Student: The target is a bacterial RidA family protein: MSRIRRAISPLVAEPPEQLWSNCLVAGGFAYITGQTAGEYILDPEASGQTGRDDQNEEYRQAKIAFQKIEALICAAGGTMADVVKLTVYVTDMKRRQGIWAARREFFSGDFPCVTLFEVSALASPEFVVEIDAIAYVGS

The starting design is an 89-residue minibinder: SKELRAQVKGKRAQVDGKDEAVRALYKQIDALRRDLRENGGSMSEGEIEAKEEAIREAKAQINGLMAEIIVLAAEIQELKAQIKALENQ

Folding the sequences together gives this model.
């Protein structure tokens, strides 16, 4: 039996040519690659829905990132209640409150441990937040 | 077509409802964990186990809802492919 297993969700696209894994499980922990607002199958923006409040772009992108993390943890056999650590990367620290608003939709009590960084850029210029996660999904 | 787009909208509404149910279950788990943390020293072993079982049951419900969302997502993708095929005619 493999000591490291890959978890794949139909809701979150895997990278082309398998350049990385979205989720690996080892030692009872799920390790989630940093997620951005791209390539989520249920993203309303991808479905052509418009009229979003532009003043809350960090909220919109963070919500998608959390939805992708949720889907990946589910594929690993866990839930968002199993998240122990988040790392949050933003391009504008002053706008972090939108990310916290999205977080409250997924966590309501003992919030996960969090590290927050401002970075000069993410993989594409339209992304303003990226979030990775570690969850304890058990043996 | 207009009918296919209405079906997509209906299925997205079902996804939203299931997402809301999942988030309510997260709150239920949190309340159970807080109760165990704050009051566990005064609980019987049986009472503690009952609350731990309630947490496991809530997680199972979340996983069931997520499985239903995955089915809806596949149905939405099939409908979107049909819409795209008709628009390319």
């Amino acid at each position: 039996m493999s000591r490291i297993r890959r978890a794949i969700s139909p809701l979150v696209a895997e990278p082309p040519e398998q350049l990385w894994s979205n989720c690996l499980v080892a030692g009872g922990f799920a390790y989630i690659t940093g997620q951005t607002a791209g390539e989520y199958i249920l993203d309303p923006e991808a479905s052509g829905q418009t009229g979003r409040d532009d003043q809350n772009e960090e909220y919109r992108q963070a919500k998608i990132a959390f939805q992708k993390i949720e889907a990946l943890i589910c594929a690993a056999g866990g839930t968002m209640a199993d998240v122990v650590k988040l790392t949050v990367y933003v391009t504008d620290m002053k706008r972090r409150q939108g990310i916290w608003a999205a977080r409250r939709e997924f966590f309501s009590g003992d919030f996960p441990c969090v590290t927050l960084f401002e970075v000069s850029a993410l993989a594409s210029p339209e992304f303003v937040v990226e979030i990775d996660a570690i969850a304890y999904v058990g043996s | 077509s207009k009918e296919l787009r209405a079906q997509v909208k209906g299925k997205r509404a079902q996804v939203d409802g299931k997402d809301e149910a999942v988030r309510a279950l997260y709150k239920q788990i949190d309340a159970l964990r807080r109760d165990l943390r704050e009051n566990g020293g005064s609980m019987s072993e049986g009472e503690i186990e009952a609350k731990e079982e309630a947490i496991r049951e809530a997680k199972a419900q979340i996983n069931g809802l997520m499985a239903e969302i995955i089915v809806l997502a596949a149905e939405i993708q099939e409908l979107k492919a049909q819409i795209k095929a008709l628009e390319n005619q």

Where do they meet?

Tutor: Two binder helices lie across target helix residues, including Glu70, Cys74, Ala81, Asp82 and Glu105, and loops around Pro10, Leu42, Thr79 and Ser108. Nothing here has been made or measured; structures and outcomes alike are computed. Every swap is in the binder, and each variant is compared with the parent sequence, the best so far.

Student: On the first helix, Arg23 rests against target Glu105, near Lys63, while Arg33 bonds to target Asp82 and the Ala81 backbone. True or false: arginine 23 to alanine with arginine 33 to glutamine weakens predicted binding.

Tutor: True, it is weaker. Ala23 hardly reaches Glu105, and Gln33 finds no lasting partner. Losing the Asp82 salt bridge may matter, but either swap could be responsible.

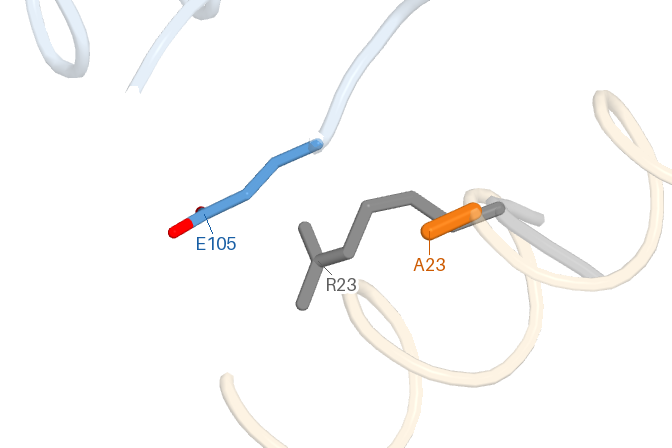
Arginine 23 to alanine near target Glu105, with the old side chain gray, the new one orange and the target blue. These views use one predicted model apiece and draw its polar contacts as dashes; the text goes by what most predictions agree on, which may be fewer bonds.

Student: On the second helix, Ile70 packs against target Pro10 and Leu11, and Gln77 against Ile41. Does isoleucine 70 to phenylalanine with glutamine 77 to isoleucine tighten or loosen the modelled complex?

Tutor: It loosens it greatly. Phe70 keeps only Pro10, while Ile77 still meets Ile41. The ring may be too bulky there, though its effect is not isolated.

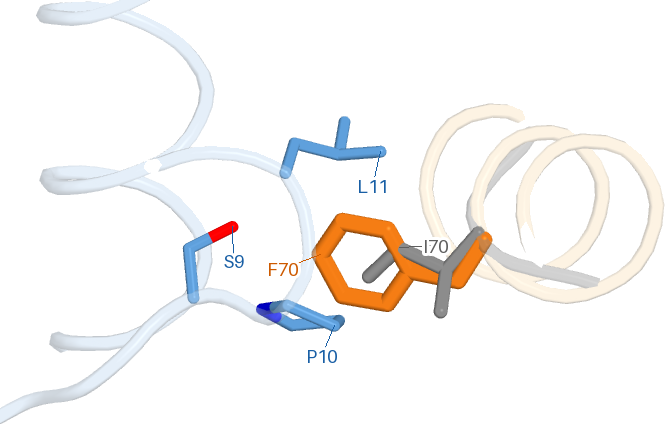
Isoleucine 70 to phenylalanine, with target Ser9, Pro10 and Leu11.

Student: Asp19 sits near target Glu70. Tyr26 hydrogen-bonds to that glutamate and packs against target Met80 and Phe106. My colleague expects aspartate 19 to glutamine with tyrosine 26 to asparagine to bind more poorly. Is that so?

Tutor: No, it is predicted to bind more strongly, and becomes the parent sequence. Gln19 hydrogen-bonds to target Tyr40, and Asn26 to Glu70, Thr79 and the Met80 and Ala81 backbone. Removing a repulsion between acids could help, as could a compact amide that both donates and accepts hydrogen bonds.

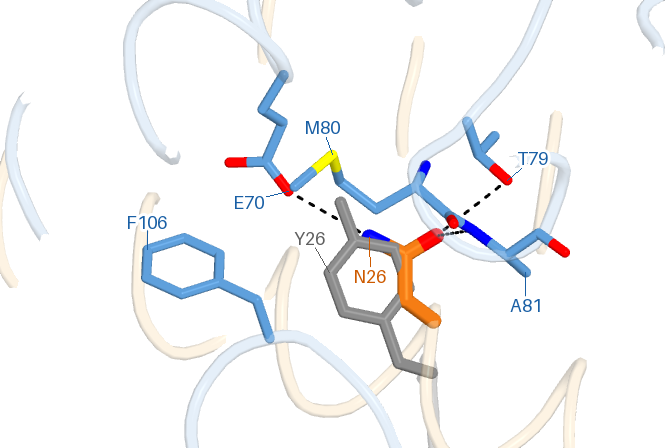
Tyrosine 26 to asparagine, with target Glu70, Thr79, Met80, Ala81 and Phe106.

Student: Arg37 forms a salt bridge with target Asp110, and Ile70 covers target Pro10 and Leu11. Is arginine 37 to lysine with isoleucine 70 to valine worth it?

Tutor: Not for binding; no real change is expected. Lys37 only brushes Asp110, suggesting that bridge is dispensable, and the smaller Val70 keeps both nonpolar partners.

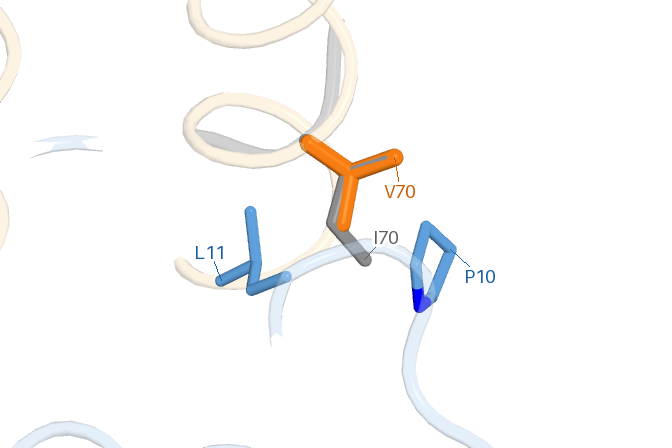
Isoleucine 70 to valine, with target Pro10 and Leu11.

Student: Asp30 hydrogen-bonds to target Ser108, and Arg33 holds target Ala81 and Asp82. Does aspartate 30 to histidine with arginine 33 to asparagine enhance binding?

Tutor: No, predicted binding is about the same. Asn33 has no stable contact, but His30 lies against target Ala81, Phe107 and Ser108, which may compensate.

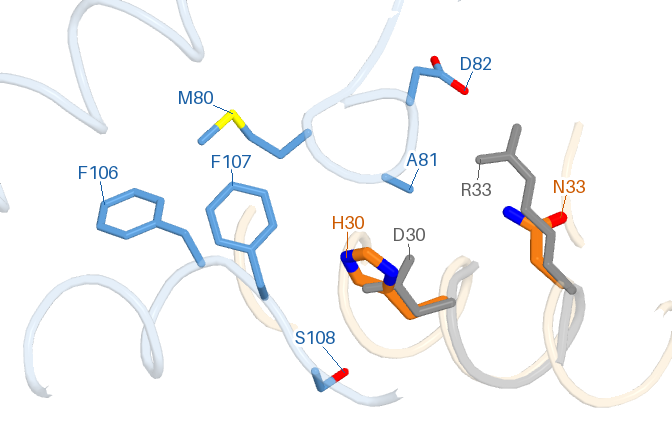
Aspartate 30 to histidine and arginine 33 to asparagine, with target Ala81, Asp82, Phe107 and Ser108.

Student: Ile69 touches target Leu11, and Arg33 keeps its usual partners. Does arginine 33 to leucine with isoleucine 69 to methionine bind more tightly than the parent sequence?

Tutor: No, less tightly in the model. Leu33 merely grazes target Ala81, as Met69 does Leu11, and binder Asn26 loses its Ala81 bond. Leucine cannot replace arginine's polar bonds, though either swap may contribute.

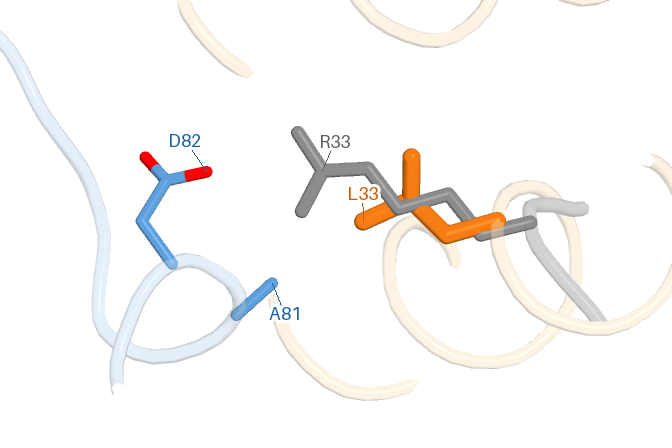
Arginine 33 to leucine, with target Ala81 and Asp82.

Student: Arg23 lies on target Glu105 and Phe106, near the like-charged Lys63. Binder Asn63 has no consistent partner. True or false: arginine 23 to lysine with asparagine 63 to histidine binds less tightly.

Tutor: False; tighter binding is predicted, and this becomes the parent sequence. Lys23 stays on Glu105, no longer close to Lys63. His63 packs against target Cys74 and Gly77 and hydrogen-bonds to the Gly78 backbone. Glycines leave backbone accessible, which plausibly suits a flat, polar ring, but the swaps share the credit.

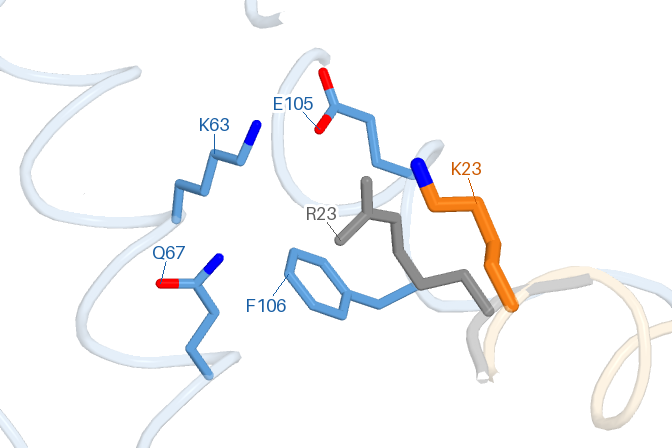
Arginine 23 to lysine, with target Lys63, Gln67, Glu105 and Phe106.

Student: Asp16 makes no regular target contact, and Asp30 bonds to target Ser108. Does aspartate 16 to glutamate with aspartate 30 to asparagine tighten or loosen the modelled complex?

Tutor: Neither. Glu16 remains unengaged, and Asn30 still hydrogen-bonds to Ser108, so that contact apparently needs no charge.

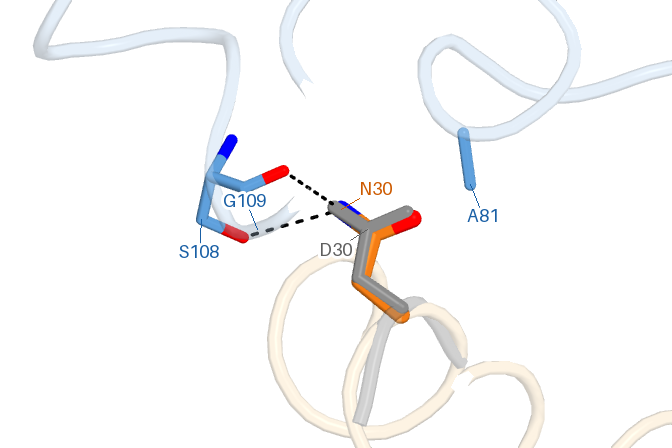
Aspartate 30 to asparagine, with target Ala81, Ser108 and Gly109.

Student: His63 sits on target Cys74, Gly77 and Gly78, and Arg33 on Ala81 and Asp82. My colleague thinks arginine 33 to glutamine with histidine 63 to tyrosine binds more poorly. Do you agree?

Tutor: Yes, the prediction agrees. Tyr63 stays well engaged, bonding to both glycine backbones, but Gln33 scarcely reaches its neighbours, and binder Asn26 loses its bonds to target Thr79 and Ala81. That makes the missing arginine the likelier cause.

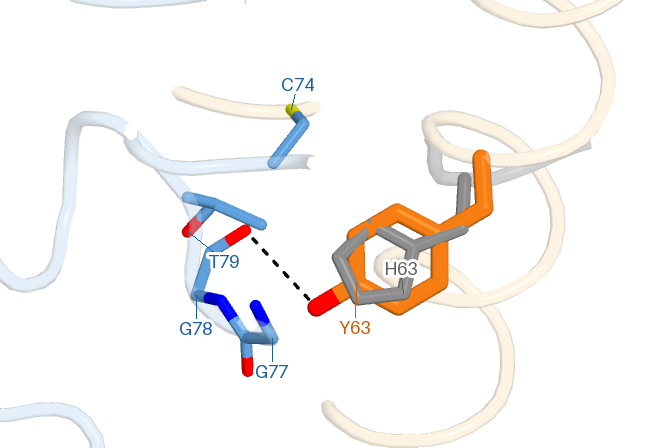
Histidine 63 to tyrosine, with target Cys74, Gly77, Gly78 and Thr79.

Student: Lys59 and Ile62 both touch target Thr79, and Lys59 pairs with target Asp82. I'm considering lysine 59 to proline with isoleucine 62 to leucine. Worth it?

Tutor: Probably not; binding is predicted to fall. Both still touch Thr79, but the salt bridge goes, as do Asn26's bonds to Thr79 and Ala81. Proline lacks a backbone amide hydrogen and may distort the second helix.

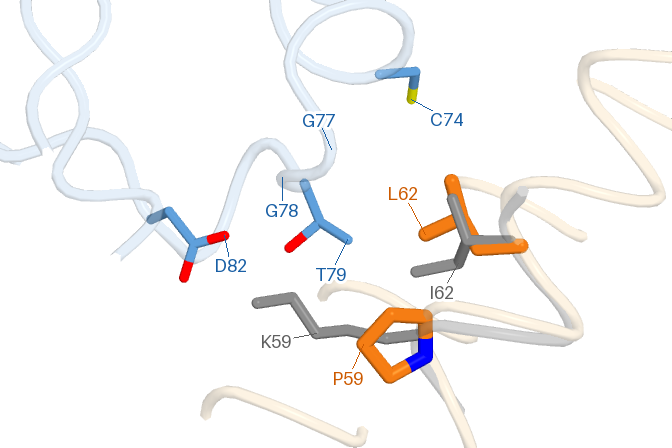
Lysine 59 to proline and isoleucine 62 to leucine, with target Thr79 and Asp82.

Student: Lys23 rests on target Glu105, and Lys59 on Thr79 and Asp82. Does lysine 23 to tyrosine with lysine 59 to threonine enhance binding?

Tutor: No, computed binding is essentially unaltered. Tyr23 covers Glu105 and target Phe106, while Thr59 keeps only Thr79. Unless tyrosine masks a loss, the bridge from position 59 matters little, which points to proline or leucine in the previous variant.

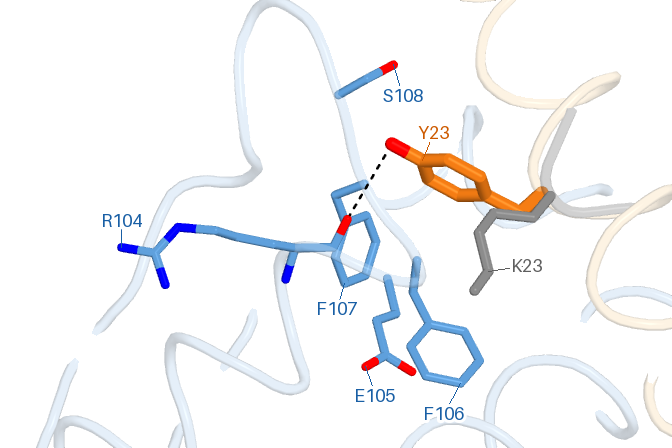
Lysine 23 to tyrosine, with target Glu105 and Phe106.

Student: Take Asp30, on target Ser108, and Arg33, on Ala81 and Asp82. Does aspartate 30 to isoleucine with arginine 33 to methionine bind more tightly?

Tutor: No, about as tightly in the model. Met33 just skims Ala81, but Ile30 packs against Ala81 and target Phe107. Again, packing at position 30 may offset the missing arginine.

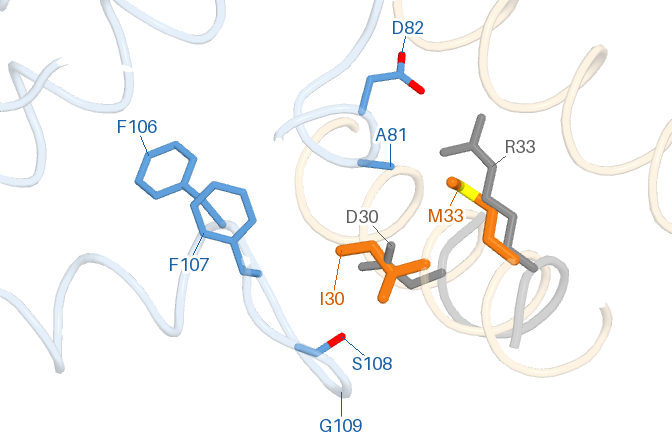
Aspartate 30 to isoleucine and arginine 33 to methionine, with target Ala81, Asp82, Phe107 and Ser108.

Student: Asp16 has no fixed partner, and Lys27 lightly touches target Ser108. True or false: aspartate 16 to glutamate with lysine 27 to aspartate binds less tightly.

Tutor: False; predicted binding is roughly equal. Glu16 stays free, and Asp27 hydrogen-bonds to Ser108. That bond may do little more than replace one to water.

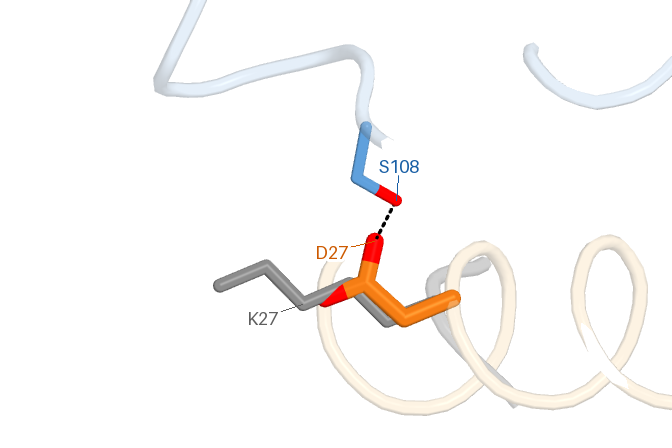
Lysine 27 to aspartate, with target Ser108.

Student: Arg12 hydrogen-bonds to the backbone of target Leu42 and Asp43, and Ile70 meets target Pro10 and Leu11. Does arginine 12 to isoleucine with isoleucine 70 to threonine tighten or loosen the modelled complex?

Tutor: Neither. Ile12 loses hold of the target, and Thr70 retains only Pro10. The contacts don't explain this tolerance, but losing Leu11 alone now seems unlikely to account for the phenylalanine variant's large drop.

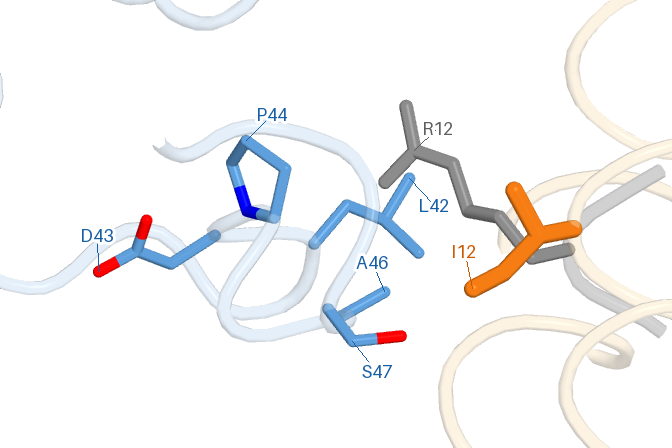
Arginine 12 to isoleucine, with target Leu42, Asp43 and Pro44.

Student: In the current parent sequence, Gln19 only grazes target Tyr40, Leu42 and Gln67, and Asp30 bonds to Ser108. My colleague expects glutamine 19 to arginine with aspartate 30 to phenylalanine to bind more poorly. Is that true?

Tutor: No, predicted binding is comparable. Arg19 bonds to Tyr40 and lies along Gln67, and Phe30 covers target Ala81, Phe107 and Ser108. However, binder Val15 leaves Leu42 and Asn26 loses its Thr79 and Ala81 bonds, so gains and losses may cancel.

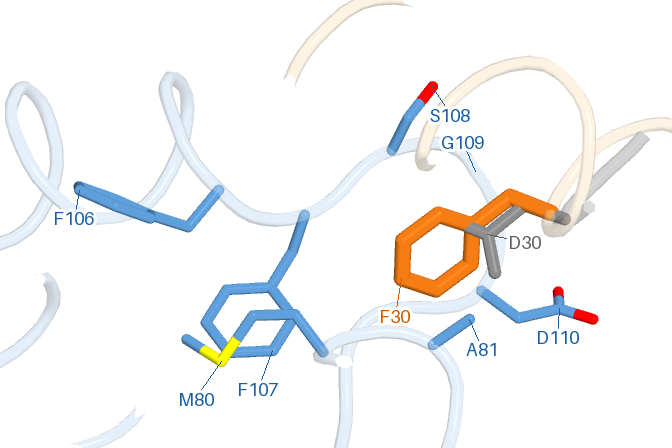
Aspartate 30 to phenylalanine, with target Ala81, Phe107 and Ser108.

Student: Ala73 nestles against target Ile41 and Leu42, and Arg33 binds Ala81 and Asp82. Is arginine 33 to leucine with alanine 73 to glutamine worth it?

Tutor: Probably not; weaker binding is expected. Leu33 again hardly meets Ala81, and Gln73 trades its nonpolar neighbours for target Leu11. Glutamine may fit poorly there, but the arginine's loss could suffice.

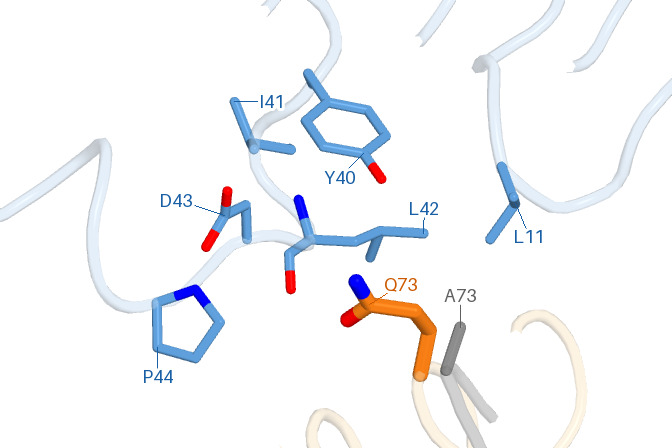
Alanine 73 to glutamine, with target Leu11, Ile41 and Leu42.

Student: With Asp30 on target Ser108 and Arg33 on Ala81 and Asp82, does aspartate 30 to glutamine with arginine 33 to asparagine enhance binding?

Tutor: No, the model shows little difference. Asn33 makes only glancing contact with Ala81. Gln30 packs against Ala81 and target Phe107 and bonds to the Phe106 and Ser108 backbone, perhaps compensating once more.

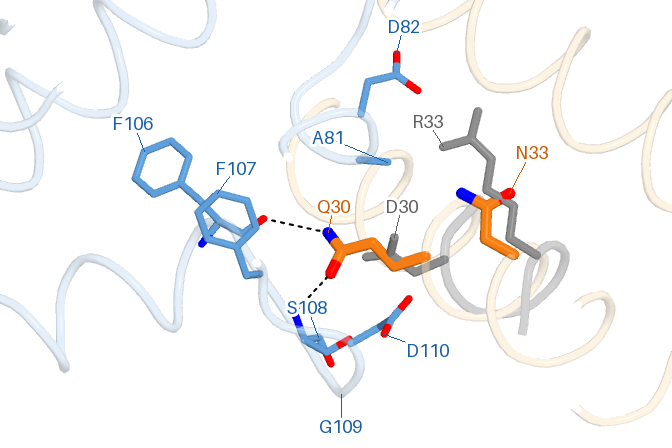
Aspartate 30 to glutamine and arginine 33 to asparagine, with target Ala81, Asp82, Phe106, Phe107 and Ser108.

Student: Which design is best overall?

Tutor: The one carrying Gln19, Lys23, Asn26 and His63, with a confidently modelled interface and far better predicted binding than the start: SKELRAQVKGKRAQVDGKQEAVKALNKQIDALRRDLRENGGSMSEGEIEAKEEAIREAKAQIHGLMAEIIVLAAEIQELKAQIKALENQ

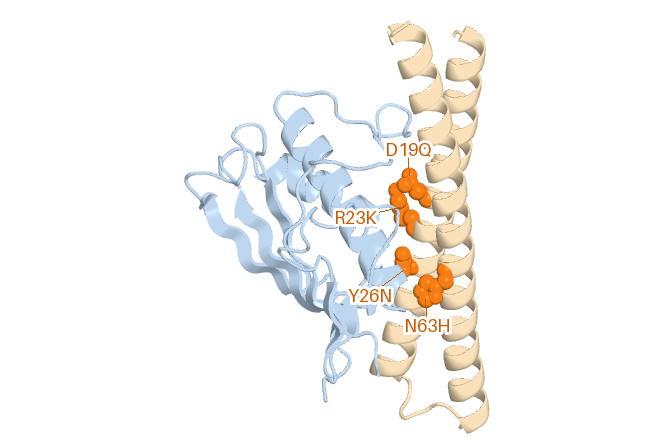
The final complex, with the target pale blue, the binder pale orange and side chains that differ from the start as orange spheres.

Student: What does this target want from a binder?

Tutor: The predictions favor polar side chains that reach the target's backbone from Gly78 to Ala81: a compact amide at binder position 26, a hydrogen-bonding ring at 63, and arginine at 33, which also pairs with target Asp82. Replacing that arginine breaks even only when position 30 also changes to pack against target Ala81 and Phe107.

They also favor a non-acidic residue at 19, near target Glu70, and lysine or tyrosine at 23, against Glu105. Modest side chains suit the nonpolar patches: isoleucine, valine or threonine at 70, by target Pro10, and alanine at 73, by Ile41 and Leu42. Positions 12, 16, 27 and 37 tolerate the swaps tried.

Avoid proline at 59 and, above all, phenylalanine at 70 combined with isoleucine at 77. Since every variant pairs two swaps, these single-position preferences remain inferences.